Fitting a nanobody to UPF0102 protein SO_0299

The patch of SO_0299 that this nanobody covers is built from a helix near the start of the chain, neighboring strands and two loops. The target, a UPF0102 protein from Gammaproteobacteria, offers a mixed surface here, with hydrophobic side chains set among polar and acidic ones. All the structures and binding effects below come from computation rather than measurement.

Target sequence: MTLGQQAESLAQSYLEQQGLSFVERNVRYPFGEIDLVMRHKKYWVFVEVKYRSANQFGGAIQALSKAQIGRIRMAASHYLQSHKLDVPCRFDVVAIEDTQIQWLVDAF

Starting nanobody: QLQLVESGGGLVQAGGSMRLSCAASRNFDAYYIGWHRQAPGKQRELVAKIFLGEIAYADSVKGRFTISRDNTKNTVYLQMNSLKVEDTAVYYCAAVLPSLFKAYWGQGTQVTVSS

Residues are numbered sequentially along each chain, without an antibody numbering scheme. Each design is made from and compared with the template, the best design so far, which at first is the starting nanobody.

The first design, Y31→P + F101→G, is predicted to bind more weakly. In the template, Y31 in CDR1 rests on target L10, while F101 in CDR3 lies against target L10, S13, Y14, Q17 and I101. With both rings gone, the nanobody has no reliable modelled position. Lost hydrophobic packing is a likely cause, though the two effects cannot be separated.

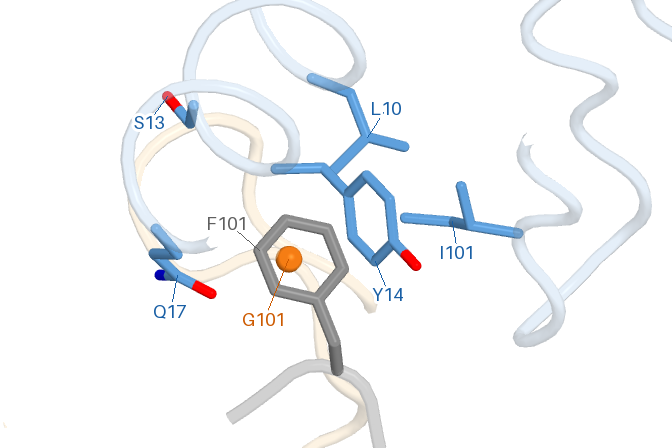
F101→G beside target L10, Y14 and I101, with the old side chain gray, the new one orange and target residues blue. Each close-up shows one of several predicted models, with close polar atoms joined by dashes; only those that persist from model to model count as bonds in the text.

K49→Y + V96→Y also weakens predicted binding. The binder's K49, in CDR2, forms a salt bridge with target D98, and its V96, in CDR3, touches target T99. Tyrosine cannot supply the positive charge at 49 and may be too bulky at 96, but the new complex is too uncertain to tell.

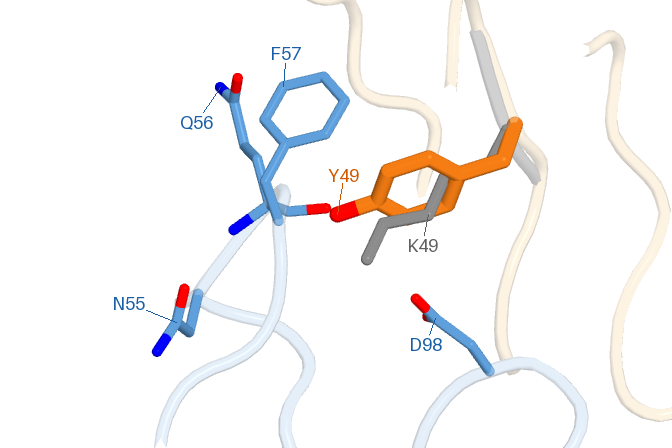
K49→Y overlaid on the template's pose, near target F57 and D98.

With L52→I + Y57→S, both in CDR2, the nanobody is again expected to bind more weakly. Its L52 sits against target L3 and Y51, whereas its Y57 has no consistent partner. No clear binding arrangement emerges. Isoleucine's branching may fit poorly, or the tyrosine may support the binder's own structure.

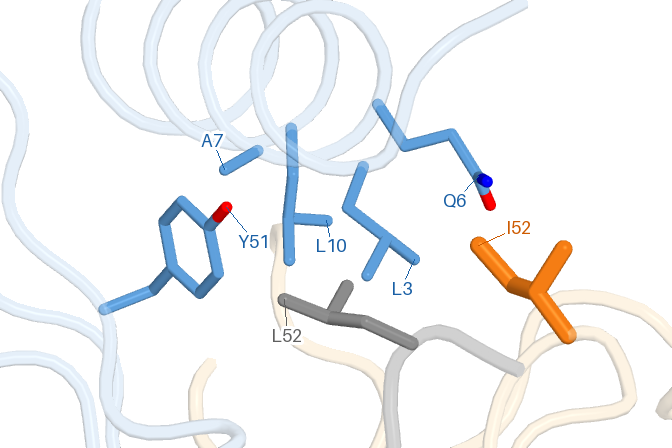
L52→I overlaid on the template's pose, near target L3 and Y51.

The single replacement Y31→M is predicted to bind more weakly. Methionine is hydrophobic but flexible, and the contact with target L10 can no longer be placed with confidence. This suggests that the site prefers a flat, rigid ring.

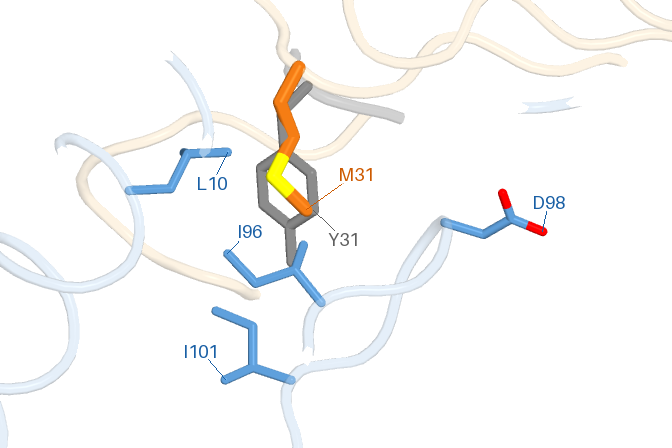
Y31→M with target L10, I96 and I101.

A103→P, in CDR3, is predicted to bind more tightly. Alanine makes no lasting contact, but proline reaches target T99. Its ring also restricts the backbone, which may steady the loop. This design becomes the template.

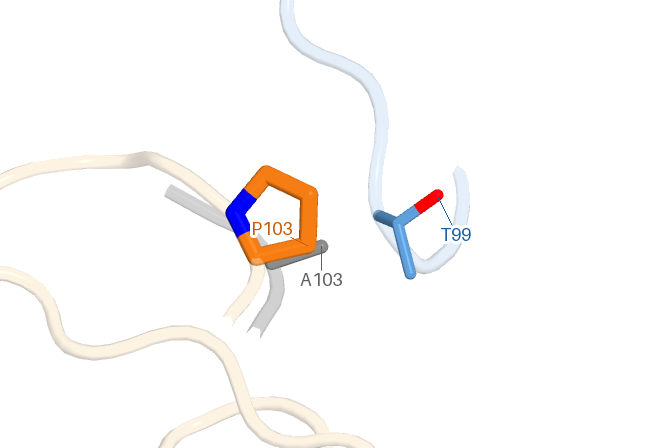
A103→P next to target T99.

For Y31→F + F101→L, the prediction is much weaker binding. Both original rings meet target L10, and the variant finds no dependable placement. Position 31 loses only a hydroxyl, so the smaller, nonaromatic leucine at 101 is the likelier cause, although it is not tested alone.

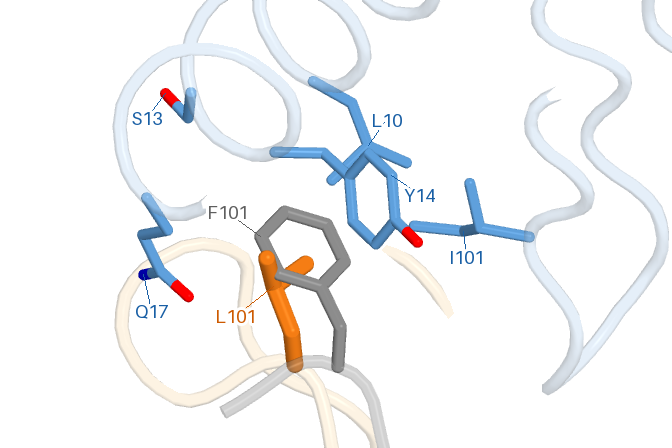
F101→L with target L10, S13, Y14, Q17 and I101.

F51→N, in CDR2, is expected to bind much more weakly. The phenylalanine lies across target I96, E97 and D98, and with asparagine the complex becomes uncertain. A small polar amide probably cannot provide the nonpolar surface this spot needs.

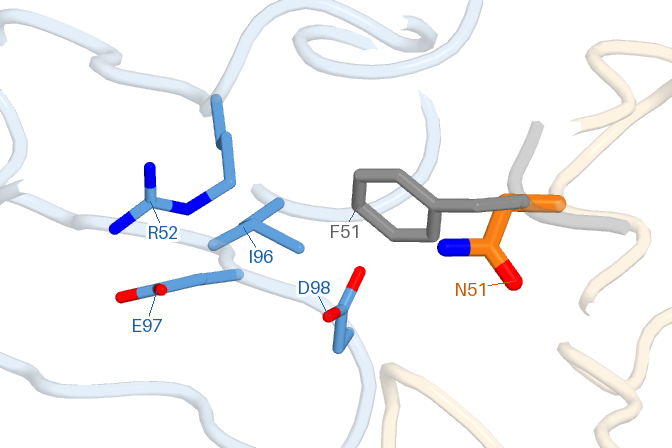
F51→N overlaid on the template's pose, beside target I96, E97 and D98.

P98→Y, in CDR3, leaves predicted binding about the same. Tyrosine keeps proline's contact with target L10 but loses the backbone hydrogen bond to target Q17. Binder K49 also stops packing against target D98, and binder F51 against target E97. The larger ring may compensate, but the template keeps proline.

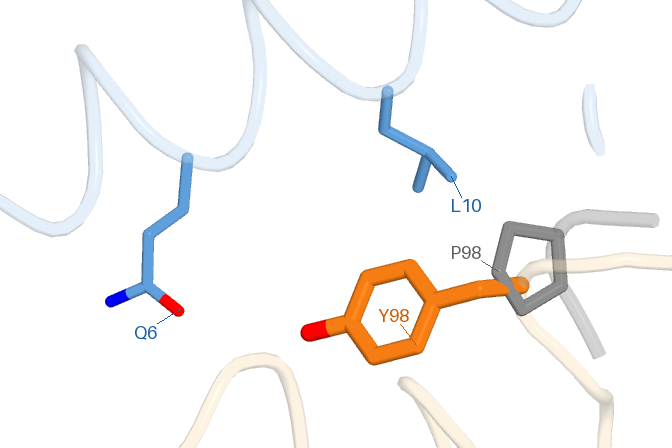
P98→Y near target Q6 and L10.

The pair P98→N + F101→I is predicted to bind much more weakly. Both original CDR3 residues engage target L10 and Q17, and their successors cannot be placed reliably. Asparagine may be too polar beside that leucine, and isoleucine may cover less of the helix than phenylalanine does.

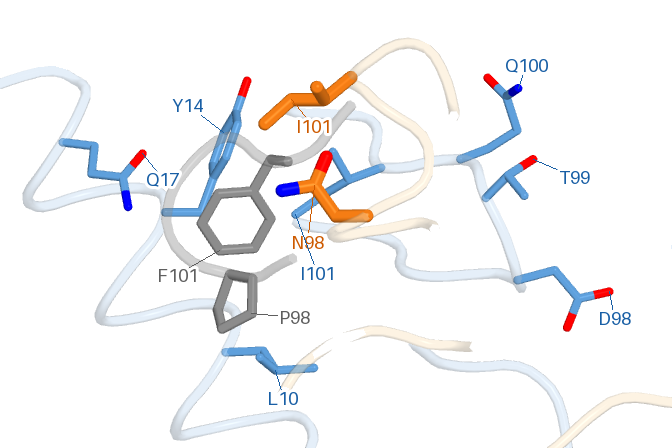
P98→N + F101→I overlaid on the template's pose, near target L10, Y14 and Q17.

Predicted binding falls sharply with Y32→D + P103→A. In the template, Y32 in CDR1 leans on target D98 and T99, and P103 shares T99. The variant, whose position is unresolved, undoes the helpful proline and puts a negative charge where target D98 could repel it.

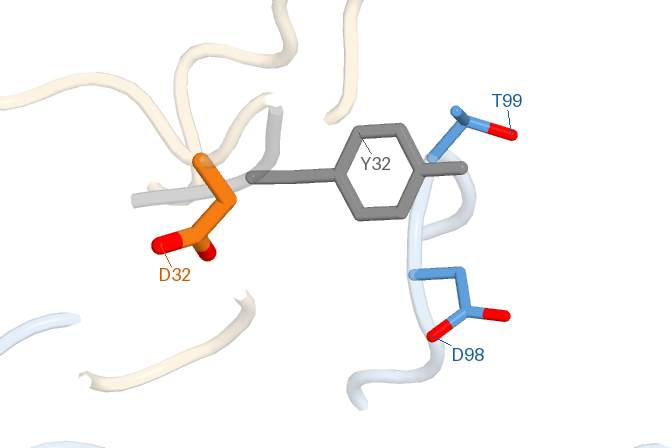
Y32→D overlaid on the template's pose, beside target D98 and T99.

On its own, Y31→P is predicted to bind much more weakly. The ring that covers target L10 is gone, and no convincing complex forms in the model. Proline may also distort CDR1, so its benefit at 103 is no general rule.

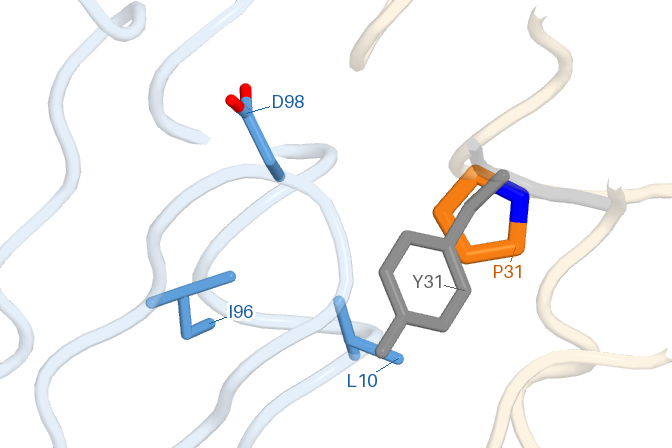
Y31→P with target L10, I96 and D98.

Y31→F + F51→L is expected to bind about as tightly as the template, and is not kept. Binder F31 holds target L10 and adds I101, while binder L51 retains target D98 but loses I96 and E97. Binder L52 picks up target Q6. Gains and losses may cancel, and the hydroxyl at 31 looks dispensable, which adds to the suspicion on F101→L earlier.

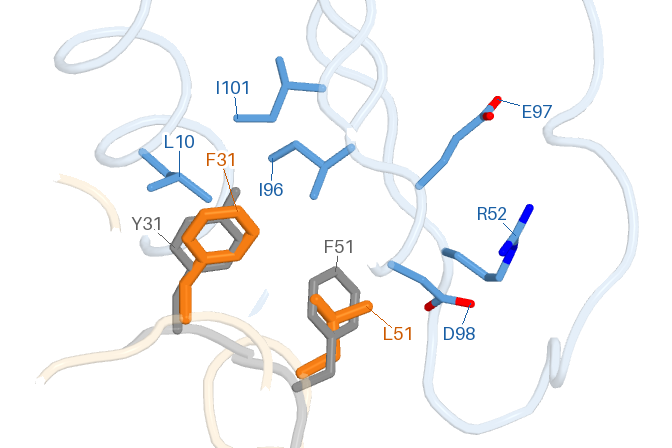
Y31→F + F51→L with target L10, I96, D98 and I101.

With V96→T, the nanobody is predicted to bind much more weakly. Valine touches target T99, and threonine, though similar in shape, leaves the complex poorly defined. It swaps a methyl for a hydroxyl, which may be costly to bury without a hydrogen-bonding partner.

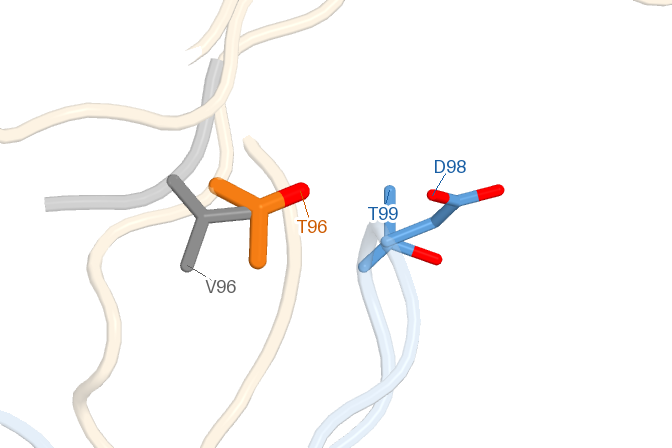
V96→T overlaid on the template's pose, near target D98 and T99.

A56→I + P103→T likewise gives far weaker predicted binding. The template's A56, in CDR2, sits against target F57, and its P103 against target T99. Isoleucine may crowd the target loop, while threonine gives up proline's rigidity. Without a trustworthy structure, either explanation remains possible.

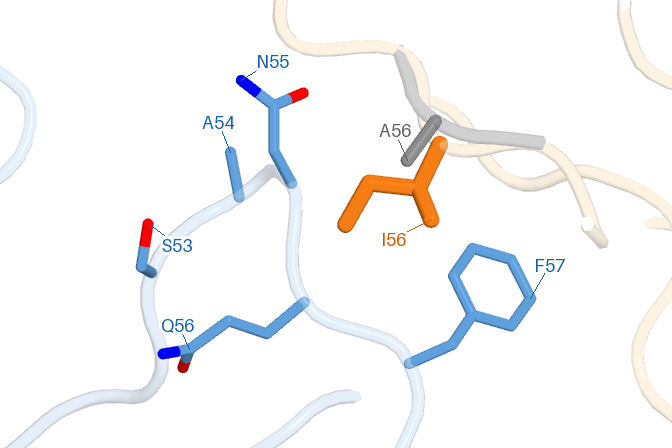
A56→I overlaid on the template's pose, beside target A54 and F57.

P98→Y + L100→D is predicted to bind more tightly and becomes the template. Binder Y98 again meets target L10 without the hydrogen bond to Q17. Binder L52 gains target Q6, while K49 loses its packing on target D98, and F51 its packing on target E97 and D98. Since P98→Y alone changes little, the gain points to aspartate, at least alongside Y98. Yet residue 100 in CDR3 only grazes target Q17 before and after, so the contacts do not explain it well.

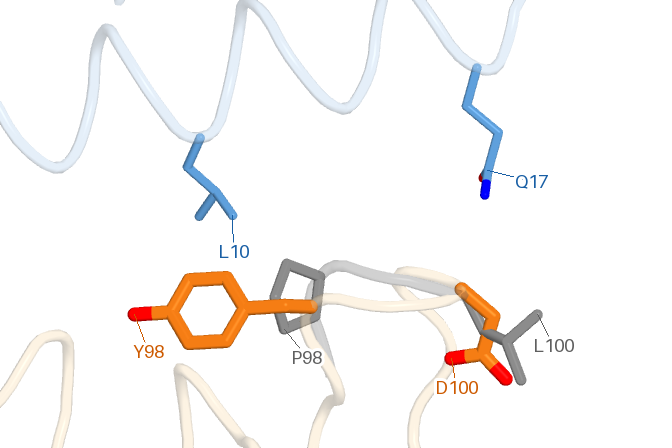
P98→Y + L100→D with target L10 and Q17.

Combining Y31→P + F51→L makes predicted binding much weaker. In this template, Y31 contacts target L10 and F51 contacts target I96, and the variant has no settled placement. Proline is the likelier cause, since it is damaging alone, whereas leucine is tolerated alongside F31.

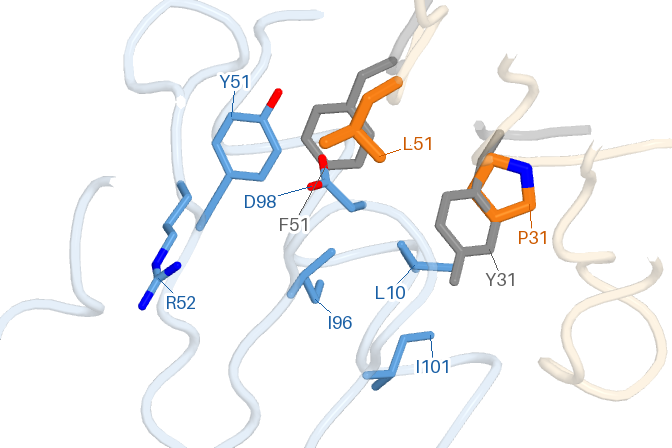
Y31→P + F51→L with target L10, Y51 and I96.

A56→S + A58→L, both in CDR2, is predicted to bind more tightly and is kept. The partners stay the same: target A54 and F57 for residue 56, and target F57 for residue 58. Serine remains small, while leucine may cover more of the aromatic ring, but neither replacement can be credited alone.

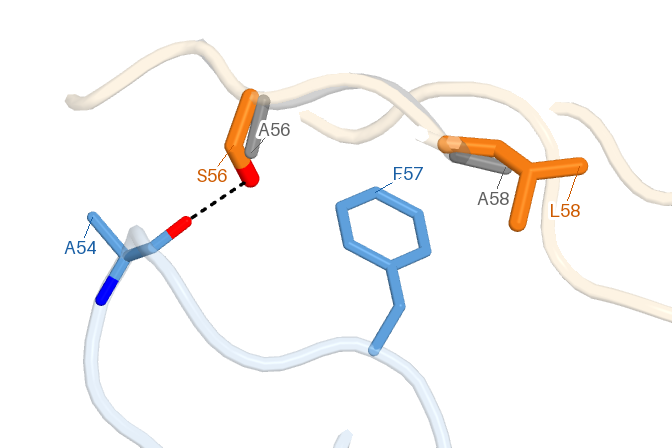
A56→S + A58→L beside target A54 and F57.

This last design is the best overall. It carries A56→S + A58→L + P98→Y + L100→D + A103→P, has a confidently modelled interface, and is predicted to bind much more tightly than the start.

Final nanobody: QLQLVESGGGLVQAGGSMRLSCAASRNFDAYYIGWHRQAPGKQRELVAKIFLGEISYLDSVKGRFTISRDNTKNTVYLQMNSLKVEDTAVYYCAAVLYSDFKPYWGQGTQVTVSS

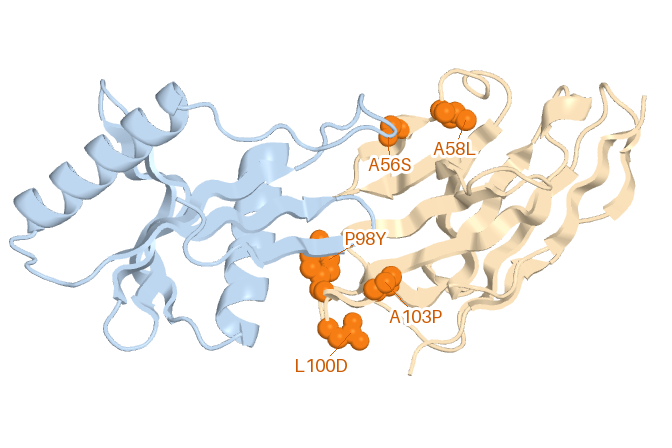
The final complex, with the target pale blue, the binder pale orange and side chains that differ from the start as orange spheres.

Along the target's helix, the predictions favor aromatic binder residues: tyrosine or phenylalanine at 31 over target L10, and phenylalanine at 101 reaching from target L10 to Q17. Binder position 98 accepts proline or tyrosine, and tyrosine pairs well with aspartate at 100. In CDR2, they favor nonpolar bulk at 51 and, on evidence from paired replacements only, leucine at 52 and a small residue at 56 with leucine at 58 against target F57.

Around target D98 and T99, the favored binder keeps the K49 salt bridge and the packing of Y32 and V96, with proline at 103. The predictions argue most directly against proline or methionine at 31, asparagine at 51 and threonine at 96. Less directly, they warn against removing the ring at 101 or placing an acid at 32, beside the target's D98.